# Side-chain swaps in a minibinder against a Sulfurovum leucine rich repeat variant

The target, a leucine rich repeat variant from Sulfurovum (possibly one domain of it): MNTDALVLLQDDNTSADILDQLSTDENPFVRVRVAAHMNTSAETLVKLSQDEIPLVKQFVAEHLNTPVDTLVELSQDSDFSYWIAGNPNTPLEILTELSKHEDENVRSSLAVNPSIPGEILDQLMIDENEDVRAAVMKNPVIQAKTGK

The starting binder, 68 residues long: MSELELEMLKFFKKYAGRYAEPKHKIPDKPRSEFTPEEFEELRRATREFFEENPELLEAMKREVAARQ

Modelled complex:
Amino acid sequence: MNTDALVLLQDDNTSADILDQLSTDENPFVRVRVAAHMNTSAETLVKLSQDEIPLVKQFVAEHLNTPVDTLVELSQDSDFSYWIAGNPNTPLEILTELSKHEDENVRSSLAVNPSIPGEILDQLMIDENEDVRAAVMKNPVIQAKTGK
Amino acid sequence: MSELELEMLKFFKKYAGRYAEPKHKIPDKPRSEFTPEEFEELRRATREFFEENPELLEAMKREVAARQ
């Protein structure tokens, strides 16, 4: 195991090529940190989306560089619905399904998604759950419209 | 507190606390600012996370032992 791996993973400027090399490390803490790193490439995230460690896949579902097809694949597992709902790149079809999700935590994550379609946001304004309605009021789109 | 538990707490707070448990309210502030009650909650949440993720626990044990 490369003893310098943790130093590289703490450096926000570490290149995507180095992160890709670290993505196959036998140490699961290295792989988790690669999935969490902002510079990790789309190609590396595709590989990590199939990692055996659920926390690695959770960071992939949240990551801004994760390809749409990978987000779609991860969305089929309800364990990741929370992070998929909050990802700006998640497609409309999936966001529509998540707006009807039975877990209010998933709907709350959707309510603060910065790319949420306005029709879905309007539906969440009258959601049965008070925490979901509160989350809608925190969304910057709503804050700009209400002047709050 | 053992070095192992300290490393587990540091990892959980940085990477796993937001994602692992809606039932555990872990404050978003430095550990030095935690009340004793908040710190006990962090310890409990950390323990539960690693019990559910034994591969991560074993890897942490190896890393701490390697520092010896």
């Amino acid at each position: 195991m490369n003893t310098d791996a943790l130093v590289l993973l703490q450096d926000d400027n570490t290149s995507a090529d180095i992160l890709d090399q670290l993505s196959t490390d036998e140490n699961p803490f290295v792989r988790v940190r690669v999935a969490a790193h902002m510079n990790t490439s789309a190609e590396t995230l595709v590989k990590l989306s199939q990692d055996e460690i659920p926390l690695v896949k959770q960071f992939v579902a949240e990551h801004l560089n994760t390809p749409v097809d990978t987000l779609v694949e991860l969305s089929q597992d309800s364990d990741f619905s929370y992070w998929i709902a909050g990802n700006p790149n998640t497609p409309l079809e999936i966001l529509t399904e998540l707006s009807k999700h039975e877990d209010e935590n998933v709907r709350s994550s959707l309510a603060v998604n910065p790319s949420i379609p306005g029709e879905i946001l309007d539906q969440l304004m009258i959601d049965e759950n008070e925490d979901v309605r509160a989350a809608v009021m925190k969304n910057p789109v709503i804050q700009a419209k209400t002047g709050k | 507190m053992s070095e192992l538990e300290l490393e587990m707490l540091k990892f959980f707070k940085k990477y796993a606390g937001r994602y692992a448990e809606p039932k555990h309210k872990i404050p978003d502030k430095p550990r030095s600012e935690f009340t004793p009650e908040e710190f006990e909650e962090l310890r409990r949440a950390t323990r539960e996370f690693f019990e559910e993720n034994p591969e991560l626990l074993e890897a942490m044990k190896r890393e701490v032992a390697a520092r010896q």

The site lay mostly on target helices. At one end, the target's P28, F29, V32, I53 and L55 formed a hydrophobic patch, covered by binder F11, F50, L56, A59 and M60. Binder Y15 lay over target R33, A36 and F59, and binder Y19 reached target Q58 and W83. Binder R18 formed a salt bridge with target E62.

Every structure and outcome here was computed, so "increases" and "decreases" reflect predictions about the interface, not measurements of binding. Each trial made one or more swaps in the running best and was compared with it.

## Trial 1: L56P and E63V

In binder helix 4, L56 rested on target P28, F29 and I53, while E63 hydrogen-bonded to target N27. Swapping them for proline and valine decreased predicted affinity, and the starting design stayed. The variant could not be placed reliably on the target. Proline disrupts helices and valine's side chain cannot hydrogen-bond, so either swap could have been responsible.

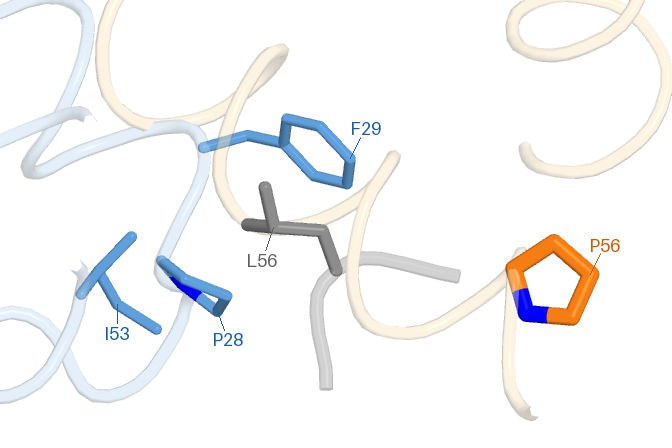
L56P overlaid on the earlier design's pose, with the old side chain gray, the new one orange, and target P28, F29 and I53 blue. Dashes in these pictures mark polar contacts in a single prediction; the description keeps to bonds found in a majority of the models.

## Trial 2: P22I

P22, in binder helix 2, only grazed target N105. With isoleucine there, predicted affinity increased, and this variant became the running best.

I22 lay against target Y82 and W83, and binder R18 now touched and hydrogen-bonded to Y82. Binder Y19 lost its contact with W83, and binder E55 no longer sat near the like charge of target E52. Isoleucine may have helped by covering the aromatic rings or by relieving proline's constraint on the backbone.

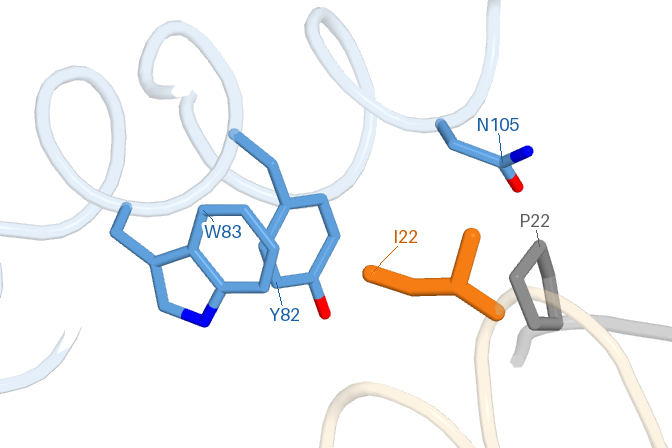
P22I with target Y82, W83 and N105.

## Trial 3: K14T and Y15N

In binder helix 1, K14 had no consistent partner, whereas Y15 touched target R33 and F59 and hydrogen-bonded to R33. Predicted affinity decreased sharply with the two swaps, and neither was kept. No dependable binding mode emerged. Losing the ring at 15 was a plausible cause, although threonine and asparagine are also both poor helix formers.

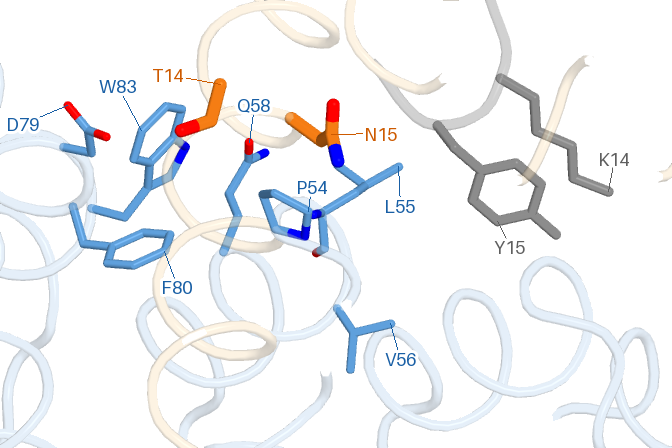
Y15N and K14T overlaid on the earlier pose, with target residues including L55, Q58 and W83.

## Trial 4: Y15W

The same Y15, lying on target R33 and F59, was swapped for tryptophan alone. The result was a large decrease in predicted affinity, and tyrosine stayed. The model found no convincing placement for the binder. The larger ring may have fitted poorly among the neighbors it had in this design.

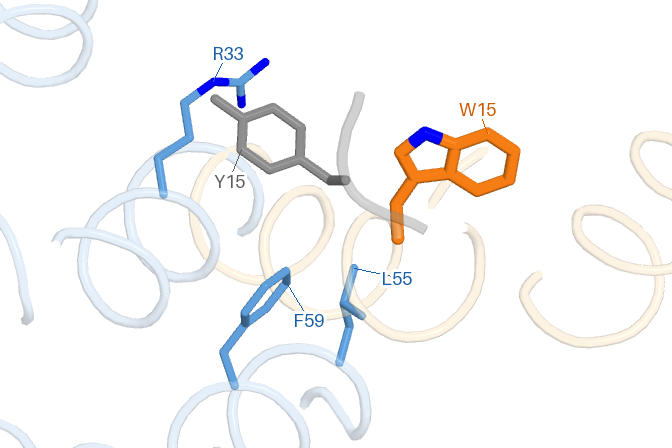
Y15W overlaid on the earlier pose, with target R33, L55 and F59.

## Trial 5: F11Y, A20Y and E55A

Binder F11, in helix 1, touched target F29, V32 and L55. A20, in helix 2, made no regular contact, and E55, in helix 4, leaned on target I53. Together the swaps increased predicted affinity, and all three were carried forward.

Y11 kept F29 and L55 but not V32. Y20 brushed target Q58 and W83, and A55 lightly met target P28, E52 and I53. Elsewhere, binder Y19 settled onto target Y82 and W83 and binder N53 onto target P54, while binder R18 and I22 lost their close contacts with Y82. Removing an acid near target E52 may have helped, but no swap could be credited individually.

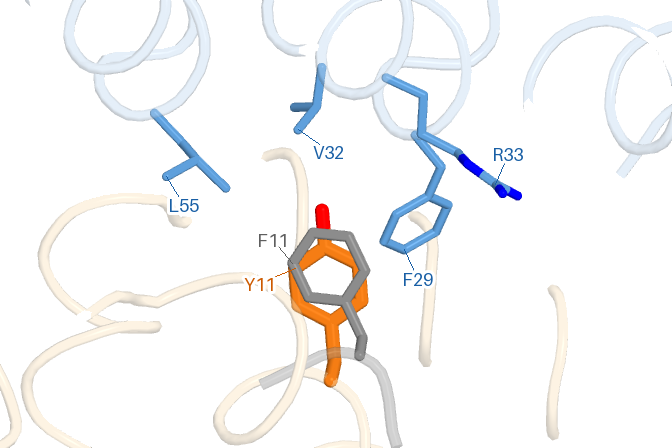
F11Y with target F29, V32, R33 and L55.

## Trial 6: Y15W

Binder Y15 now touched and hydrogen-bonded to target R33, without reaching F59. In this background, tryptophan increased predicted affinity and joined the running best.

W15 gave up the hydrogen bond but spanned both R33 and F59. A broad indole ring suits an arginine and a phenylalanine, both of which offer flat surfaces. The identical swap had the opposite effect in trial 4, so its value depended on the swaps from trial 5, perhaps because they shifted how the binder sat.

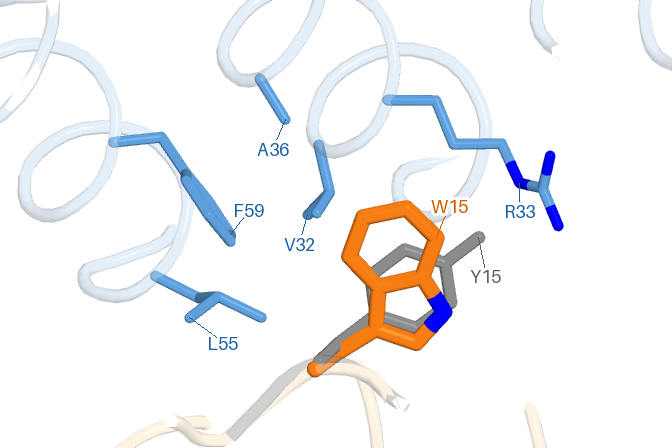
Y15W with target V32, R33, A36, L55 and F59.

## Trial 7: Y19W

Y19, in binder helix 2, lay against target Y82 and W83. Enlarging it to tryptophan decreased predicted affinity, so tyrosine was retained. W19 touched the same rings, and binder I22 regained Y82, so the contacts did not explain the decrease. Tyrosine's shape or hydroxyl may have suited this spot better.

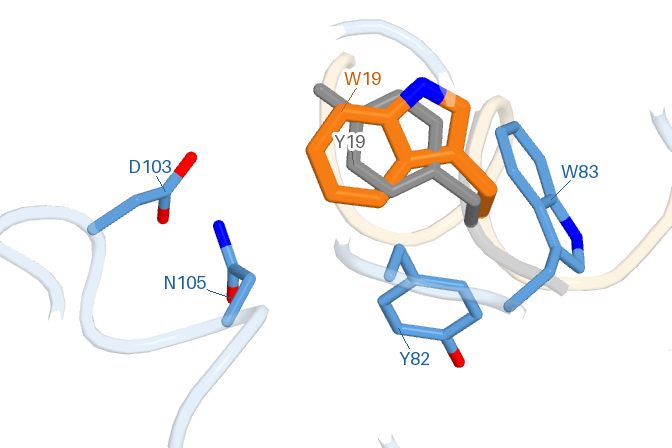
Y19W with target Y82, W83, D103 and N105.

## Trial 8: Y11F, W15Y and Y19G

Binder Y11 touched target F29 and L55, W15 touched R33 and F59, and Y19 touched Y82 and W83. This trial restored the original residues at 11 and 15 and removed the side chain at 19. Predicted affinity decreased greatly, and the running best was unchanged.

F11 kept the same partners. Y15 touched R33, A36 and F59 and hydrogen-bonded to R33, but G19 scarcely reached Y82 and W83. Uncovering those rings probably cost something, though reversing Y15W likely contributed too.

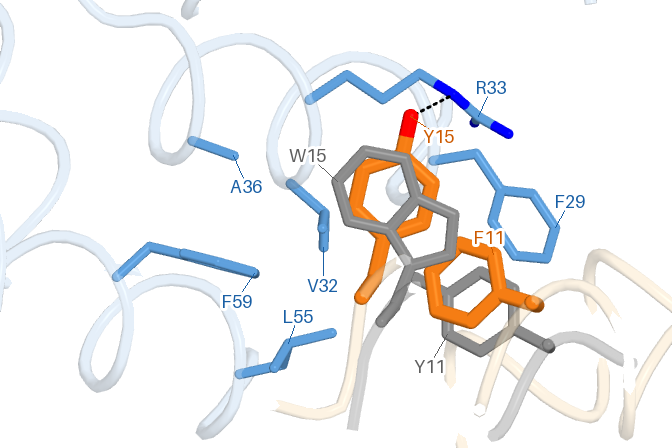
W15Y and Y11F with target residues including F29, R33, L55 and F59.

## Trial 9: Y19V, Y20I and I22Y

In binder helix 2, Y19 covered target Y82 and W83, Y20 skimmed Q58 and W83, and I22 skimmed Y82 and N105. The three swaps brought a steep decrease in predicted affinity and were discarded. The complex became uncertain. As in trial 8, position 19 had lost its ring, a possible cause that again was not isolated.

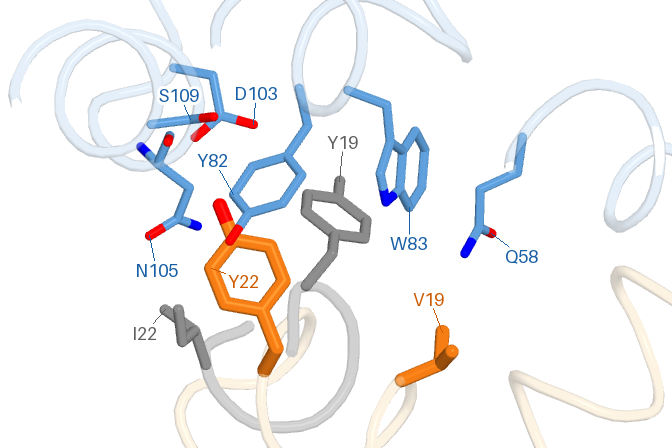
Y19V and I22Y overlaid on the earlier pose, with target residues including Y82, W83 and N105.

## Trial 10: K23H and E63Y

Binder K23, in helix 2, had a glancing contact with target N105, and E63, in helix 4, lay against target F29. Predicted affinity decreased strongly, so neither swap survived. With no reliable model of the complex, the cause stayed unclear; a tyrosine may have crowded F29.

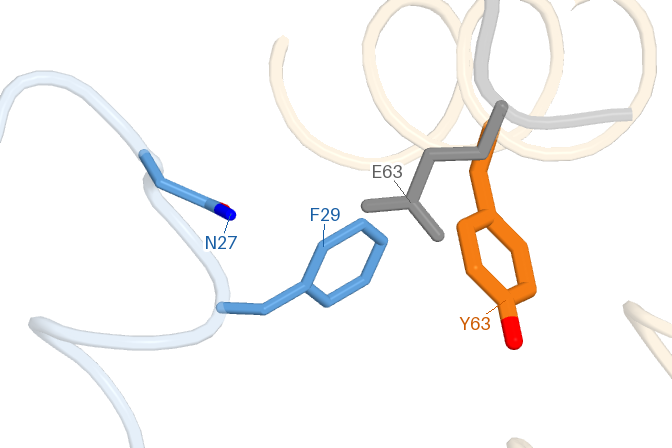
E63Y overlaid on the earlier pose, with target N27 and F29.

## Trial 11: F49P and A55T

F49, in binder helix 3, touched target L55, and binder A55, in helix 4, touched target I53. A large decrease in predicted affinity followed, and both swaps were dropped. The binder's position was left unresolved. Proline removed a hydrophobic ring and may have bent helix 3, while the branched threonine may have fitted poorly beside I53.

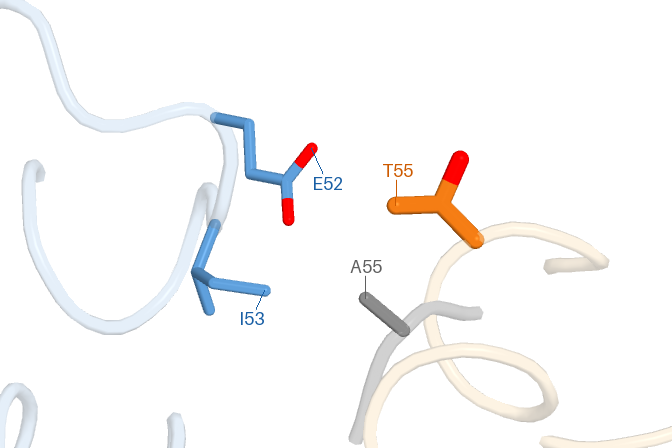
A55T overlaid on the earlier pose, with target E52 and I53.

## Trial 12: R44E

R44, in binder helix 3, had no lasting contact with the target. Reversing its charge left predicted affinity about the same, and the swap was not adopted. E44 also stayed clear of the target, which probably explained the indifference.

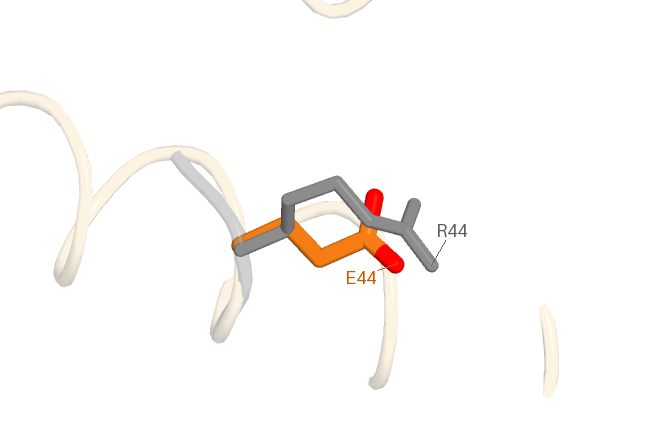
R44E, with no target residue near enough to be drawn.

## Trial 13: L56F

Binder L56 nestled among target P28, F29, I53 and L55. Phenylalanine in its place decreased predicted affinity by a wide margin, and leucine stayed. No trustworthy arrangement of the complex was found. Although equally at home in a hydrophobic patch, the rigid ring was probably too bulky for this hollow.

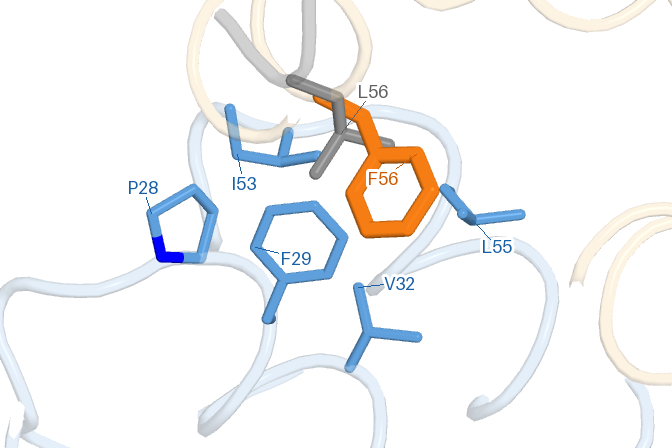
L56F with target P28, F29, V32, I53 and L55.

## Trial 14: I22P

Binder I22 now only brushed target Y82 and N105. Returning it to proline caused a large decrease in predicted affinity, so isoleucine remained. P22 actually made fuller contact with both residues, so contacts did not account for the result. Together with trial 2, this suggested that proline constrained helix 2 unfavorably.

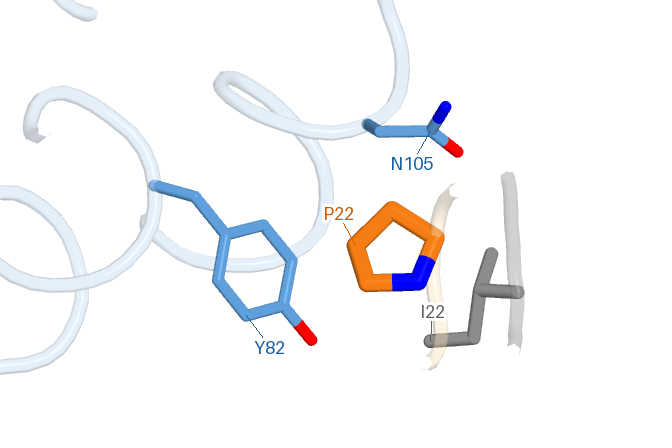
I22P with target Y82 and N105.

## Trial 15: A16H

A16, in binder helix 1, made slight contact with target Q58. With histidine, predicted affinity decreased substantially, and alanine was kept. H16 touched Q58 just as lightly, while binder N53 gained contact with target L55 and binder L56 with target V32. These contacts offered no explanation; the larger side chain may have disturbed the binder's own packing.

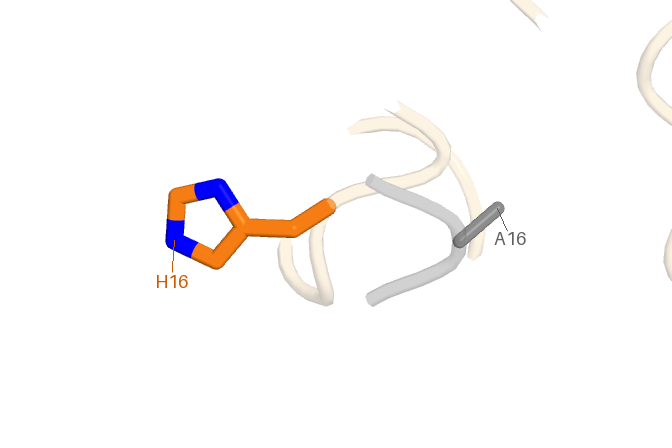
A16H, with no target residue near enough to be drawn.

## Trial 16: L56V

Binder L56, among target P28, F29, I53 and L55, was shortened to valine. Predicted affinity decreased sharply, and the running best stood. V56 reached only F29. Since the larger phenylalanine had also done badly, the hollow appeared to need leucine's particular length and shape.

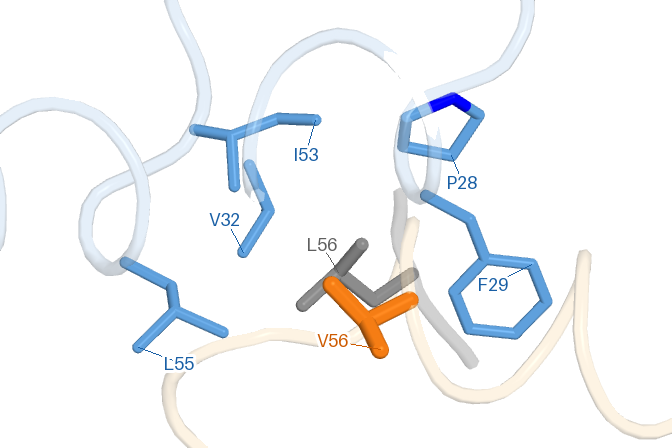
L56V with target P28, F29, V32, I53 and L55.

## Trial 17: N53E

N53, in the binder loop between helices 3 and 4, touched target P54 and hydrogen-bonded to the backbone of target L55. Glutamate there produced a large decrease in predicted affinity and was not kept. The variant had no well-defined placement. The longer, charged side chain probably could not reproduce that hydrogen bond and was ill suited to the hydrophobic surroundings.

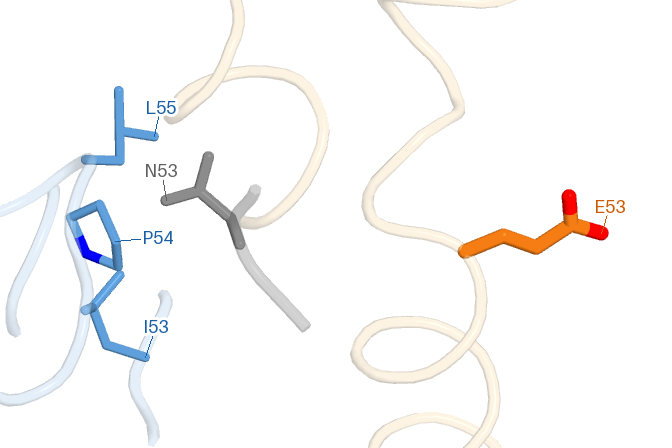
N53E overlaid on the earlier pose, with target I53, P54 and L55.

## Trial 18: Y11V and R18L

Binder Y11 rested on target F29 and L55, while R18, in helix 2, just reached target Y82. Predicted affinity decreased greatly, and both swaps were set aside. The model could not settle on a complex. Valine may have been too short to replace a ring, but the lost arginine could also have mattered.

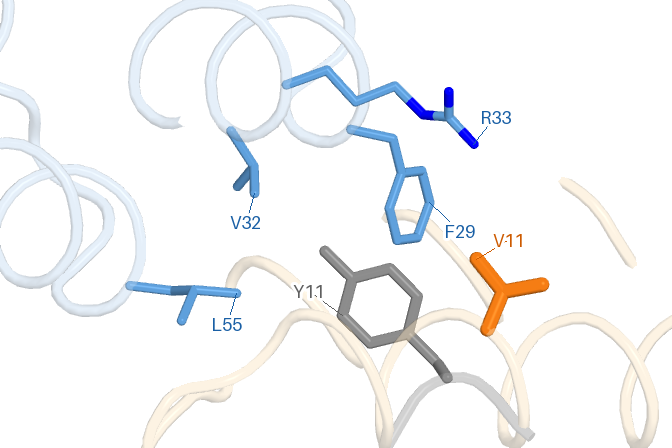
Y11V overlaid on the earlier pose, with target F29, V32, R33 and L55.

## Trial 19: R44E and E52R

In binder helix 3, R44 lay clear of the target and E52 grazed target P54. Reversing both charges increased predicted affinity, making this the running best.

E44 still had no regular partner, but R52 lay along target D79 and hydrogen-bonded to its backbone. Binder Y19 also gained contact with target N105. Because R44E alone had changed little, E52R was the likely source of the gain. Arginine is a long hydrogen-bond donor, and its positive charge suits the neighborhood of an aspartate.

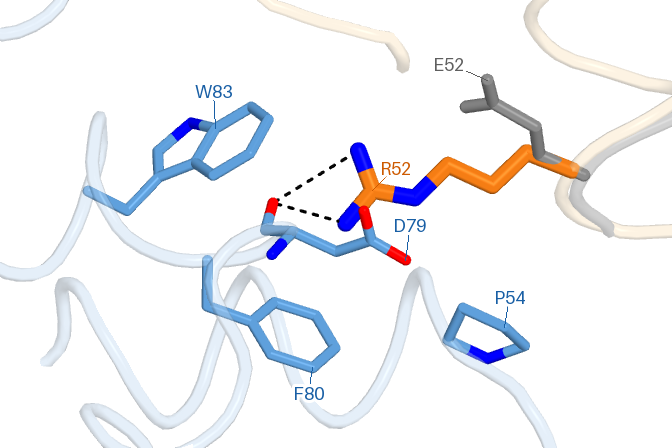
E52R with target P54, D79, F80 and W83.

## The resulting design

The best design overall came from trial 19 and carried F11Y, Y15W, A20Y, P22I, R44E, E52R and E55A. Its predicted affinity was far higher than the starting design's, and its interface was modelled with confidence.

Its sequence: MSELELEMLKYFKKWAGRYYEIKHKIPDKPRSEFTPEEFEELREATREFFERNPALLEAMKREVAARQ

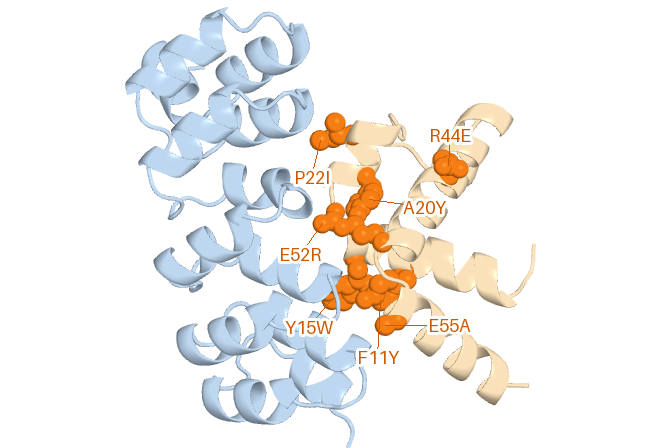
The whole final complex, with the target pale blue, the binder pale orange and side chains that differ from the start as orange spheres.

## What this target wants from a binder

The predictions favored close hydrophobic cover of target P28, F29, I53 and L55. Leucine at binder position 56 was central, supported by Y11, F49, A59 and M60. They also favored aromatic side chains at 15 and 19: tryptophan across target R33 and F59, once the swaps of trial 5 were present, and tyrosine against target Y82 and W83, where it finally also hydrogen-bonded to target D103.

Among polar residues, the predictions favored asparagine at binder position 53 and arginine at 52, bonding to the target backbone at L55 and D79 respectively. Alanine was preferred to histidine at 16, and isoleucine to proline at 22, while the charge at 44 mattered little.

The swaps to avoid, by these predictions, were a larger or smaller residue at binder position 56, glutamate at 53 and tryptophan at 19. Variants that put proline into a helix or removed a ring at 11, 15, 19 or 49 also fared poorly, although most of them carried other swaps as well.